The target is S-ribosylhomocysteine lyase from Aliarcobacter butzleri.

Target sequence: MPLLDSFRVDHTIMPAPAVRVAKVMQTPKGDDITVFDLRFCVPNKSMMSEKGTHTLEHLFAGFIRNHLNSPTVEIIDVSPMGCRTGFYMSLIGTPSEQEVAVAWKKAMEDVLKVENQSDIPELNLYQCGTCAMHSLDEAKDIARDILKSQIGVMSNKELYLSEEKLKSLGN

Starting nanobody, numbered sequentially: QVQLVESGGGLVQAGGSLRLSCAASGFTFSSFSMYWYRQAPGKEREWVAAIKAKTGKAEYADSVKGRFTISRDNAKNTVYLQMNSLKPEDTAVYYCYVYIEDSYWGQGTQVTVSA

All structures here are models, and the effects on binding are computed estimates that no experiment has tested.

## Trial 1: Y35Q

The binder's Tyr35 hydrogen-bonds to target Ser70 and Thr72, so what does Y35Q do?

It is predicted to destabilize the complex greatly, leaving no reliable binding pose. Glutamine can form hydrogen bonds too, but may lack the hydrophobic surface that suits this target loop.

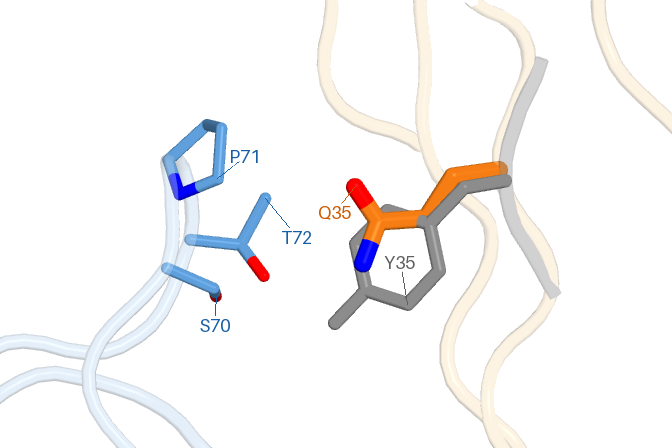
Y35Q beside Ser70, Pro71 and Thr72, with the old side chain gray, the new one orange and target residues blue. Only one of the repeated predictions is pictured each time, with dashes for its possible hydrogen bonds; some don't hold up in repeat predictions, and the text doesn't count them.

## Trial 2: S31V and K52R

What follows from S31V and K52R, where binder Ser31 contacts target Ser96 and Gln98, and binder Lys52 hydrogen-bonds to target Thr72?

The prediction is severe destabilization, with the binder's placement uncertain. Arginine may be too bulky here, though either mutation could be responsible.

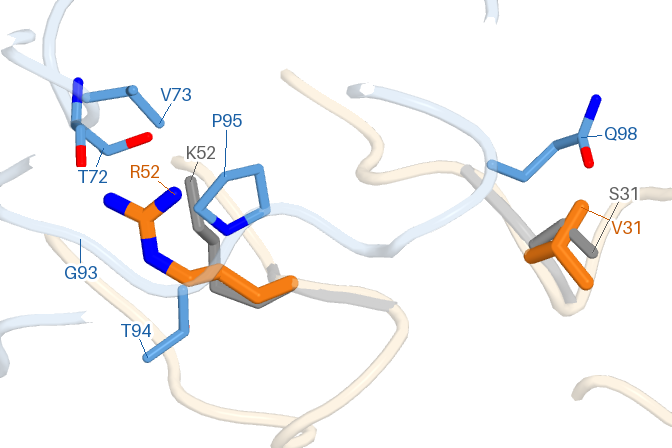
K52R and S31V, overlaid on the earlier pose, near target Thr72, Thr94 and Gln98.

## Trial 3: K57H and Y99N

Binder Lys57 forms a salt bridge with target Asp32, and binder Tyr99 rests against and hydrogen-bonds to target His67. How do K57H and Y99N fare?

Together they are predicted to destabilize the complex sharply, and no convincing pose emerges. Mostly uncharged histidine may forfeit the salt bridge, or asparagine may fall short of target His67.

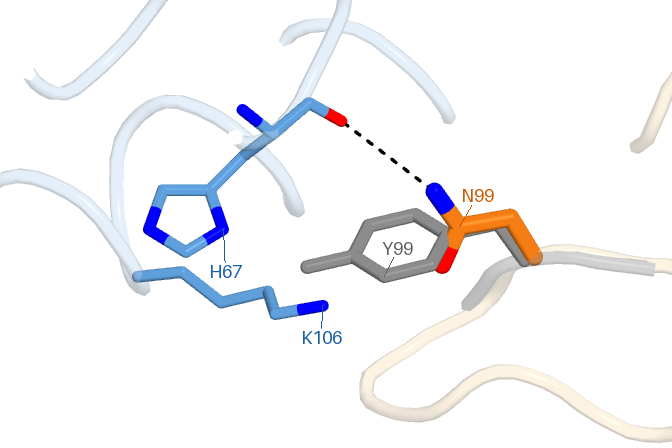
Y99N with target His67 and Lys106.

## Trial 4: S33L

Binder Ser33 hydrogen-bonds to target Glu99 through both backbone and side chain. What is the effect of S33L?

A large loss of stability is predicted, without a dependable pose. Leucine probably crowds the target's carboxylate while offering no hydroxyl to bond with it.

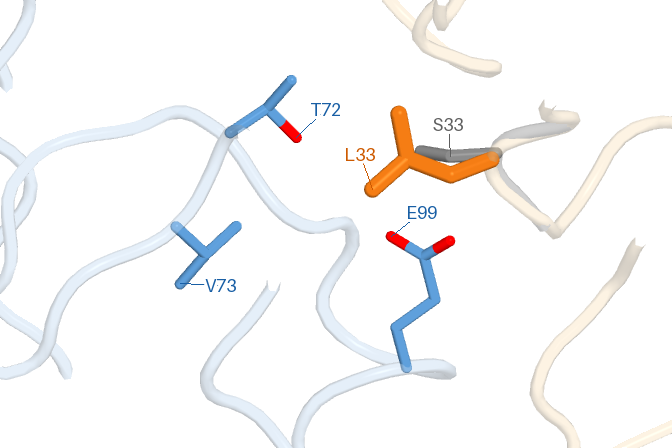
S33L, overlaid on the earlier pose, near target Thr72, Val73 and Glu99.

## Trial 5: S33H

How does S33H, a polar substitution, affect the same serine's link to target Glu99?

It is predicted to destabilize the complex heavily, and the pose is unresolved. Histidine can donate a hydrogen bond, so its size or shape is the likelier obstacle.

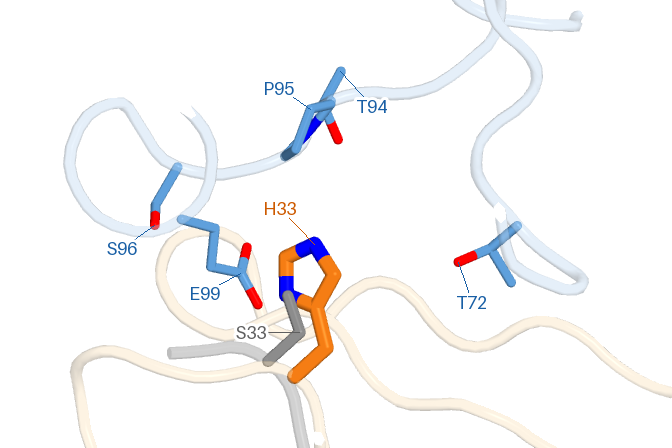
S33H near target Thr72, Ser96 and Glu99.

## Trial 6: Y35G, A50L and K54S

What do Y35G, A50L and K54S do together? In the binder, Tyr35 bonds to target Ser70 and Thr72, Ala50 grazes target Thr72, and Lys54 contacts target Ser96 and pairs with target Glu97.

The complex is predicted to be far less stable, with no trustworthy pose. Glycine may leave a cavity and leucine may clash, but the three effects cannot be separated.

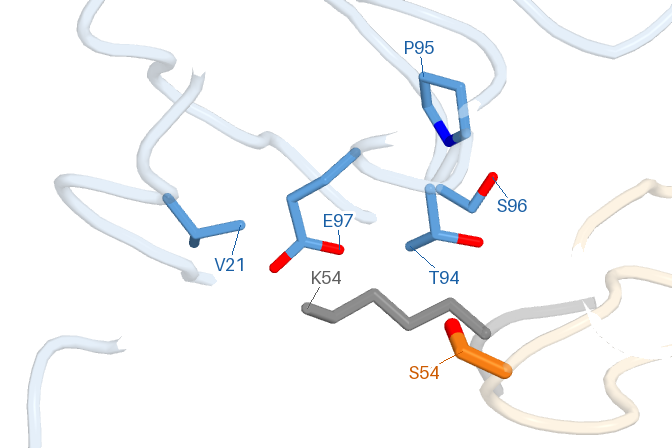
K54S, overlaid on the earlier pose, near target Thr94, Ser96 and Glu97.

## Trial 7: T55N and Y99F

Binder Thr55 and Tyr99 each touch and hydrogen-bond to a target residue, Thr94 and His67 respectively. What comes of T55N with Y99F?

Strong destabilization is predicted, and the model cannot place the binder reliably. Both mutations remove a hydroxyl, and either could disturb the local fit.

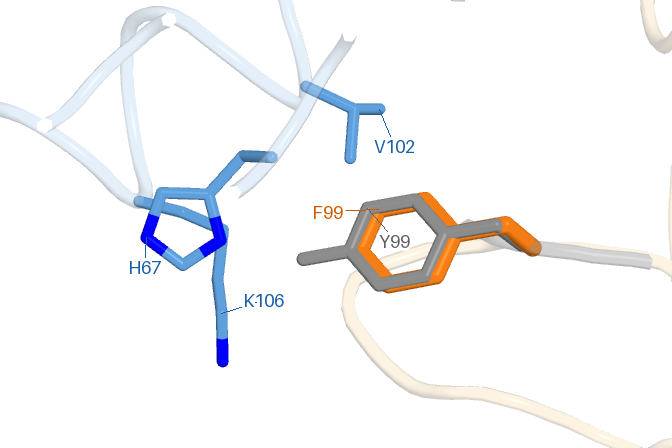
Y99F with target His67, Val102 and Lys106.

## Trial 8: S33P

What happens when S33P replaces the binder serine that bonds twice to target Glu99?

The mutation is predicted to destabilize the complex severely, giving no credible pose. Proline has neither a backbone NH nor a hydroxyl, so both bonds are presumably lost.

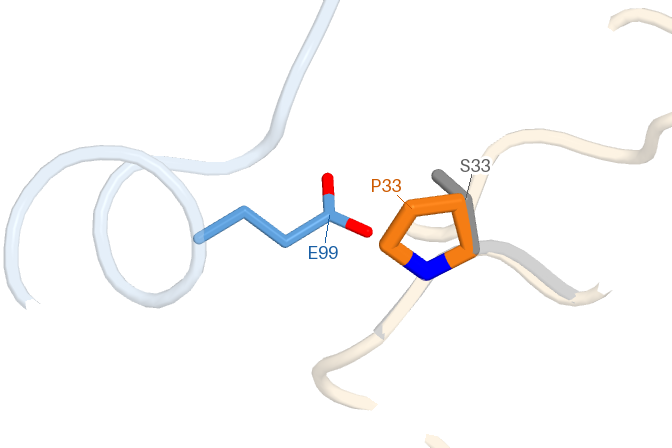
S33P, overlaid on the earlier pose, with target Glu99.

## Trial 9: E59N

Binder Glu59 lies against target Thr72. How does the complex respond to E59N?

Its predicted stability falls steeply and the pose becomes uncertain. That modest contact does not explain so large an effect.

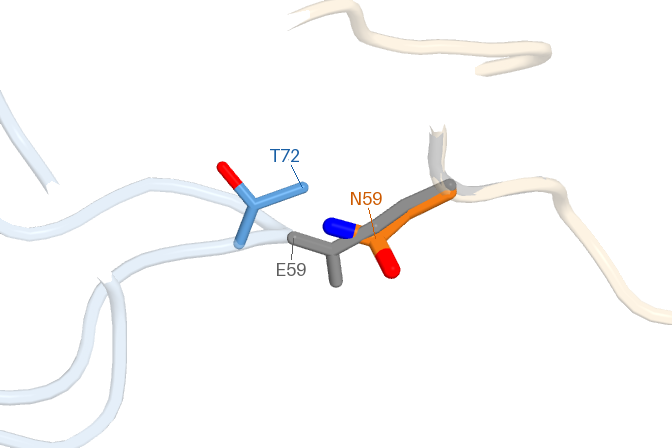
E59N, overlaid on the earlier pose, with target Thr72.

## Trial 10: E101F

What does E101F change, given that binder Glu101 touches target Val102 and Lys105 and forms a salt bridge with that lysine?

It is predicted to destabilize the complex greatly, with no well-defined pose. The charge pairing probably matters more than any packing a ring could add.

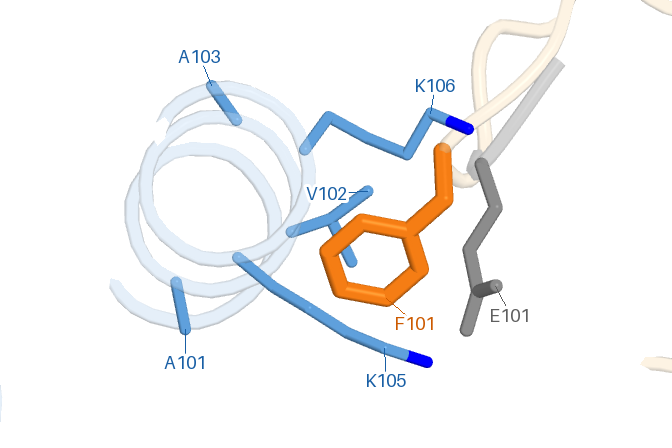
E101F, overlaid on the earlier pose, near target Val102, Lys105 and Lys106.

## Trial 11: I100V

Binder Ile100 only brushes target Val102. What is the result of I100V?

This mutation is predicted to stabilize the complex, and the variant becomes the running best. Valine makes the same faint contact, while binder Glu101 packs less against target Lys105 but keeps the salt bridge. The contacts do not explain the gain.

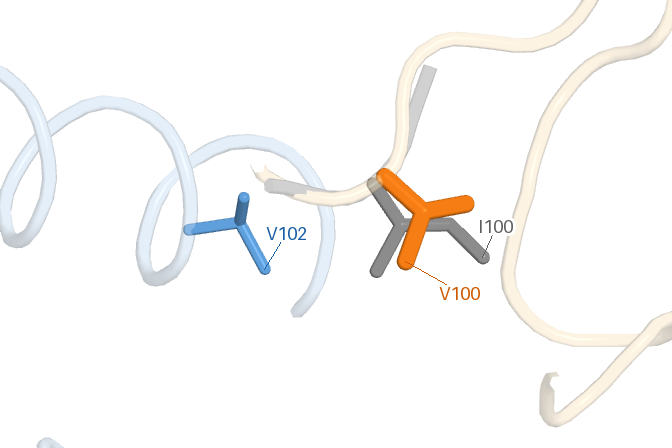
I100V with target Val102.

## Trial 12: K54A and Y99L

With I100V in place, how do K54A and Y99L fare? Binder Lys54 contacts target Ser96 and Glu97, and binder Tyr99 engages target His67.

The pair is predicted to destabilize the complex, so the running best stands. Binder Ala54 still touches target Ser96 but loses the salt bridge, and binder Leu99 scarcely reaches target His67. Binder Glu101 also loses its hold on target Val102 and Lys105. These combined losses probably outweigh new packing of binder Lys52 on target Thr72.

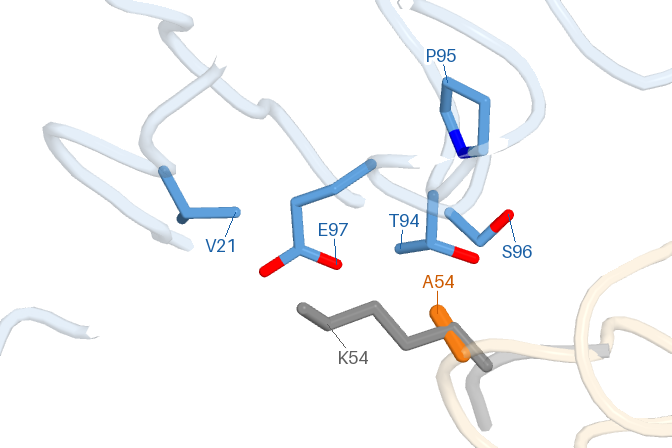
K54A near target Thr94, Ser96 and Glu97.

## Trial 13: K52S and Y99K

What about K52S and Y99K, which replace the binder's hydrogen-bond partners for target Thr72 and His67?

They are predicted to stabilize the complex greatly, and both enter the running best. Binder Ser52 hydrogen-bonds to the backbone and side chain of target Thr94, which also bonds to binder Thr55. Binder Lys99 packs against target His67 without a hydrogen bond, and binder Tyr35 loses its bond to target Thr72. Small serine may let CDR2 settle closer, though neither mutation is tested alone.

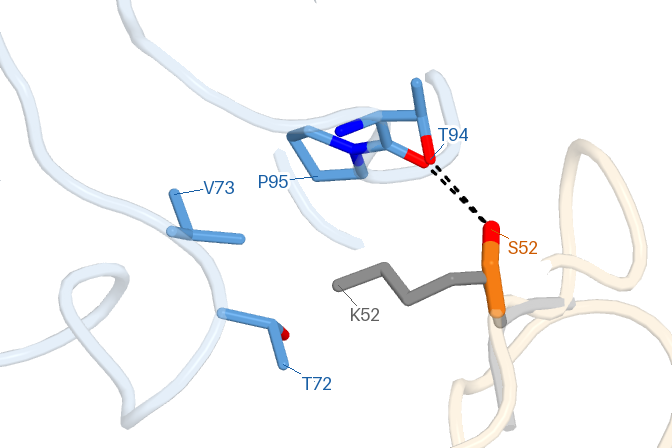
K52S near target Thr72, Thr94 and Pro95.

## Trial 14: Y35L, K54G and K57R

Binder Tyr35 now contacts target Ser70 and Pro71, while binder Lys54 and Lys57 form salt bridges with target Glu97 and Asp32. What do Y35L, K54G and K57R bring?

Predicted stability rises, and all three carry forward. Binder Leu35 keeps a hydrophobic contact with target Pro71. Binder Gly54 gives up the salt bridge but forms a backbone-to-backbone hydrogen bond with target Thr94, against which binder Ser52 now packs. Binder Arg57 keeps its salt bridge, lies against target Asp32 and bonds to the backbone of target Gly30. Glycine's flexibility and arginine's extra donors may both help.

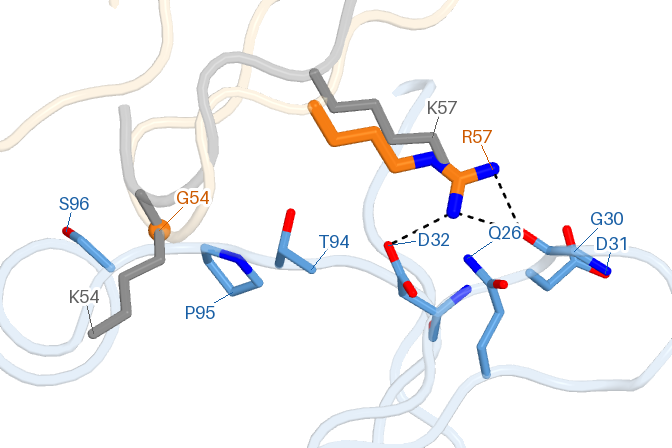
K57R and K54G near target Gly30, Asp32 and Thr94.

## Trial 15: S31L and S33T

How do S31L and S33T affect a binder whose Ser31 contacts target Ser96 and Gln98, and whose Ser33 bonds to target Glu99?

The model predicts a less stable complex, and neither is kept. Both new residues preserve those contacts, but binder Ser52 and Gly54 lose their bonds to the backbone of target Thr94, and the serine's packing goes too. Added bulk in CDR1 may displace CDR2.

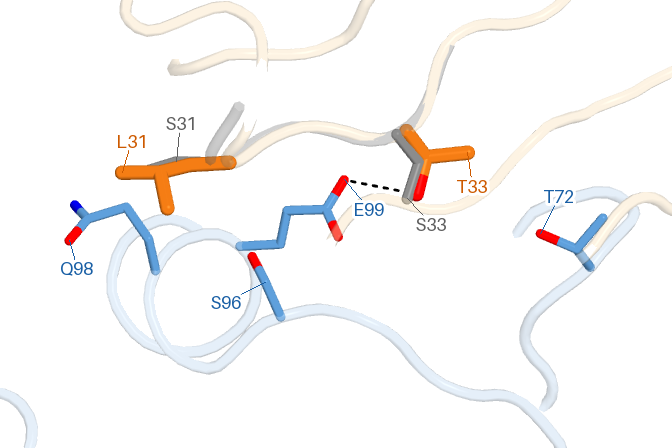
S31L and S33T near target Ser96, Gln98 and Glu99.

## What the target wants

The best design comes from trial 14 and carries Y35L, K52S, K54G, K57R, Y99K and I100V. It is predicted to form a far more stable complex than the starting nanobody.

Final sequence: QVQLVESGGGLVQAGGSLRLSCAASGFTFSSFSMLWYRQAPGKEREWVAAISAGTGRAEYADSVKGRFTISRDNAKNTVYLQMNSLKPEDTAVYYCYVKVEDSYWGQGTQVTVSA

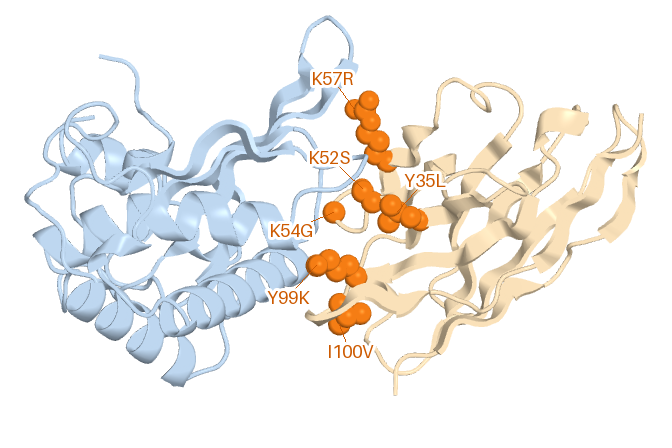
The final complex, with the target pale blue, the binder pale orange and mutated side chains as orange spheres.

The predictions favor small residues around target Thr94, where binder Ser52, Gly54 and Thr55 supply hydrogen bonds, and binder serines at 31 and 33 facing target Ser96 and Glu99. They also favor complementary charges: binder Arg57 for target Asp32, and binder Glu101 for target Lys105.

Packing completes the modeled interface. Binder Phe32 meets target Gln98, Glu99 and Val102, binder Leu35 and Trp47 cover target Pro71, and the long chain of binder Lys99 lies against target His67.

The models argue against bulk or proline at binder position 33, glutamine at 35, asparagine at 59, and trading the acid at 101 for an aromatic ring. Preferences drawn from combined mutations are less certain than those tested singly.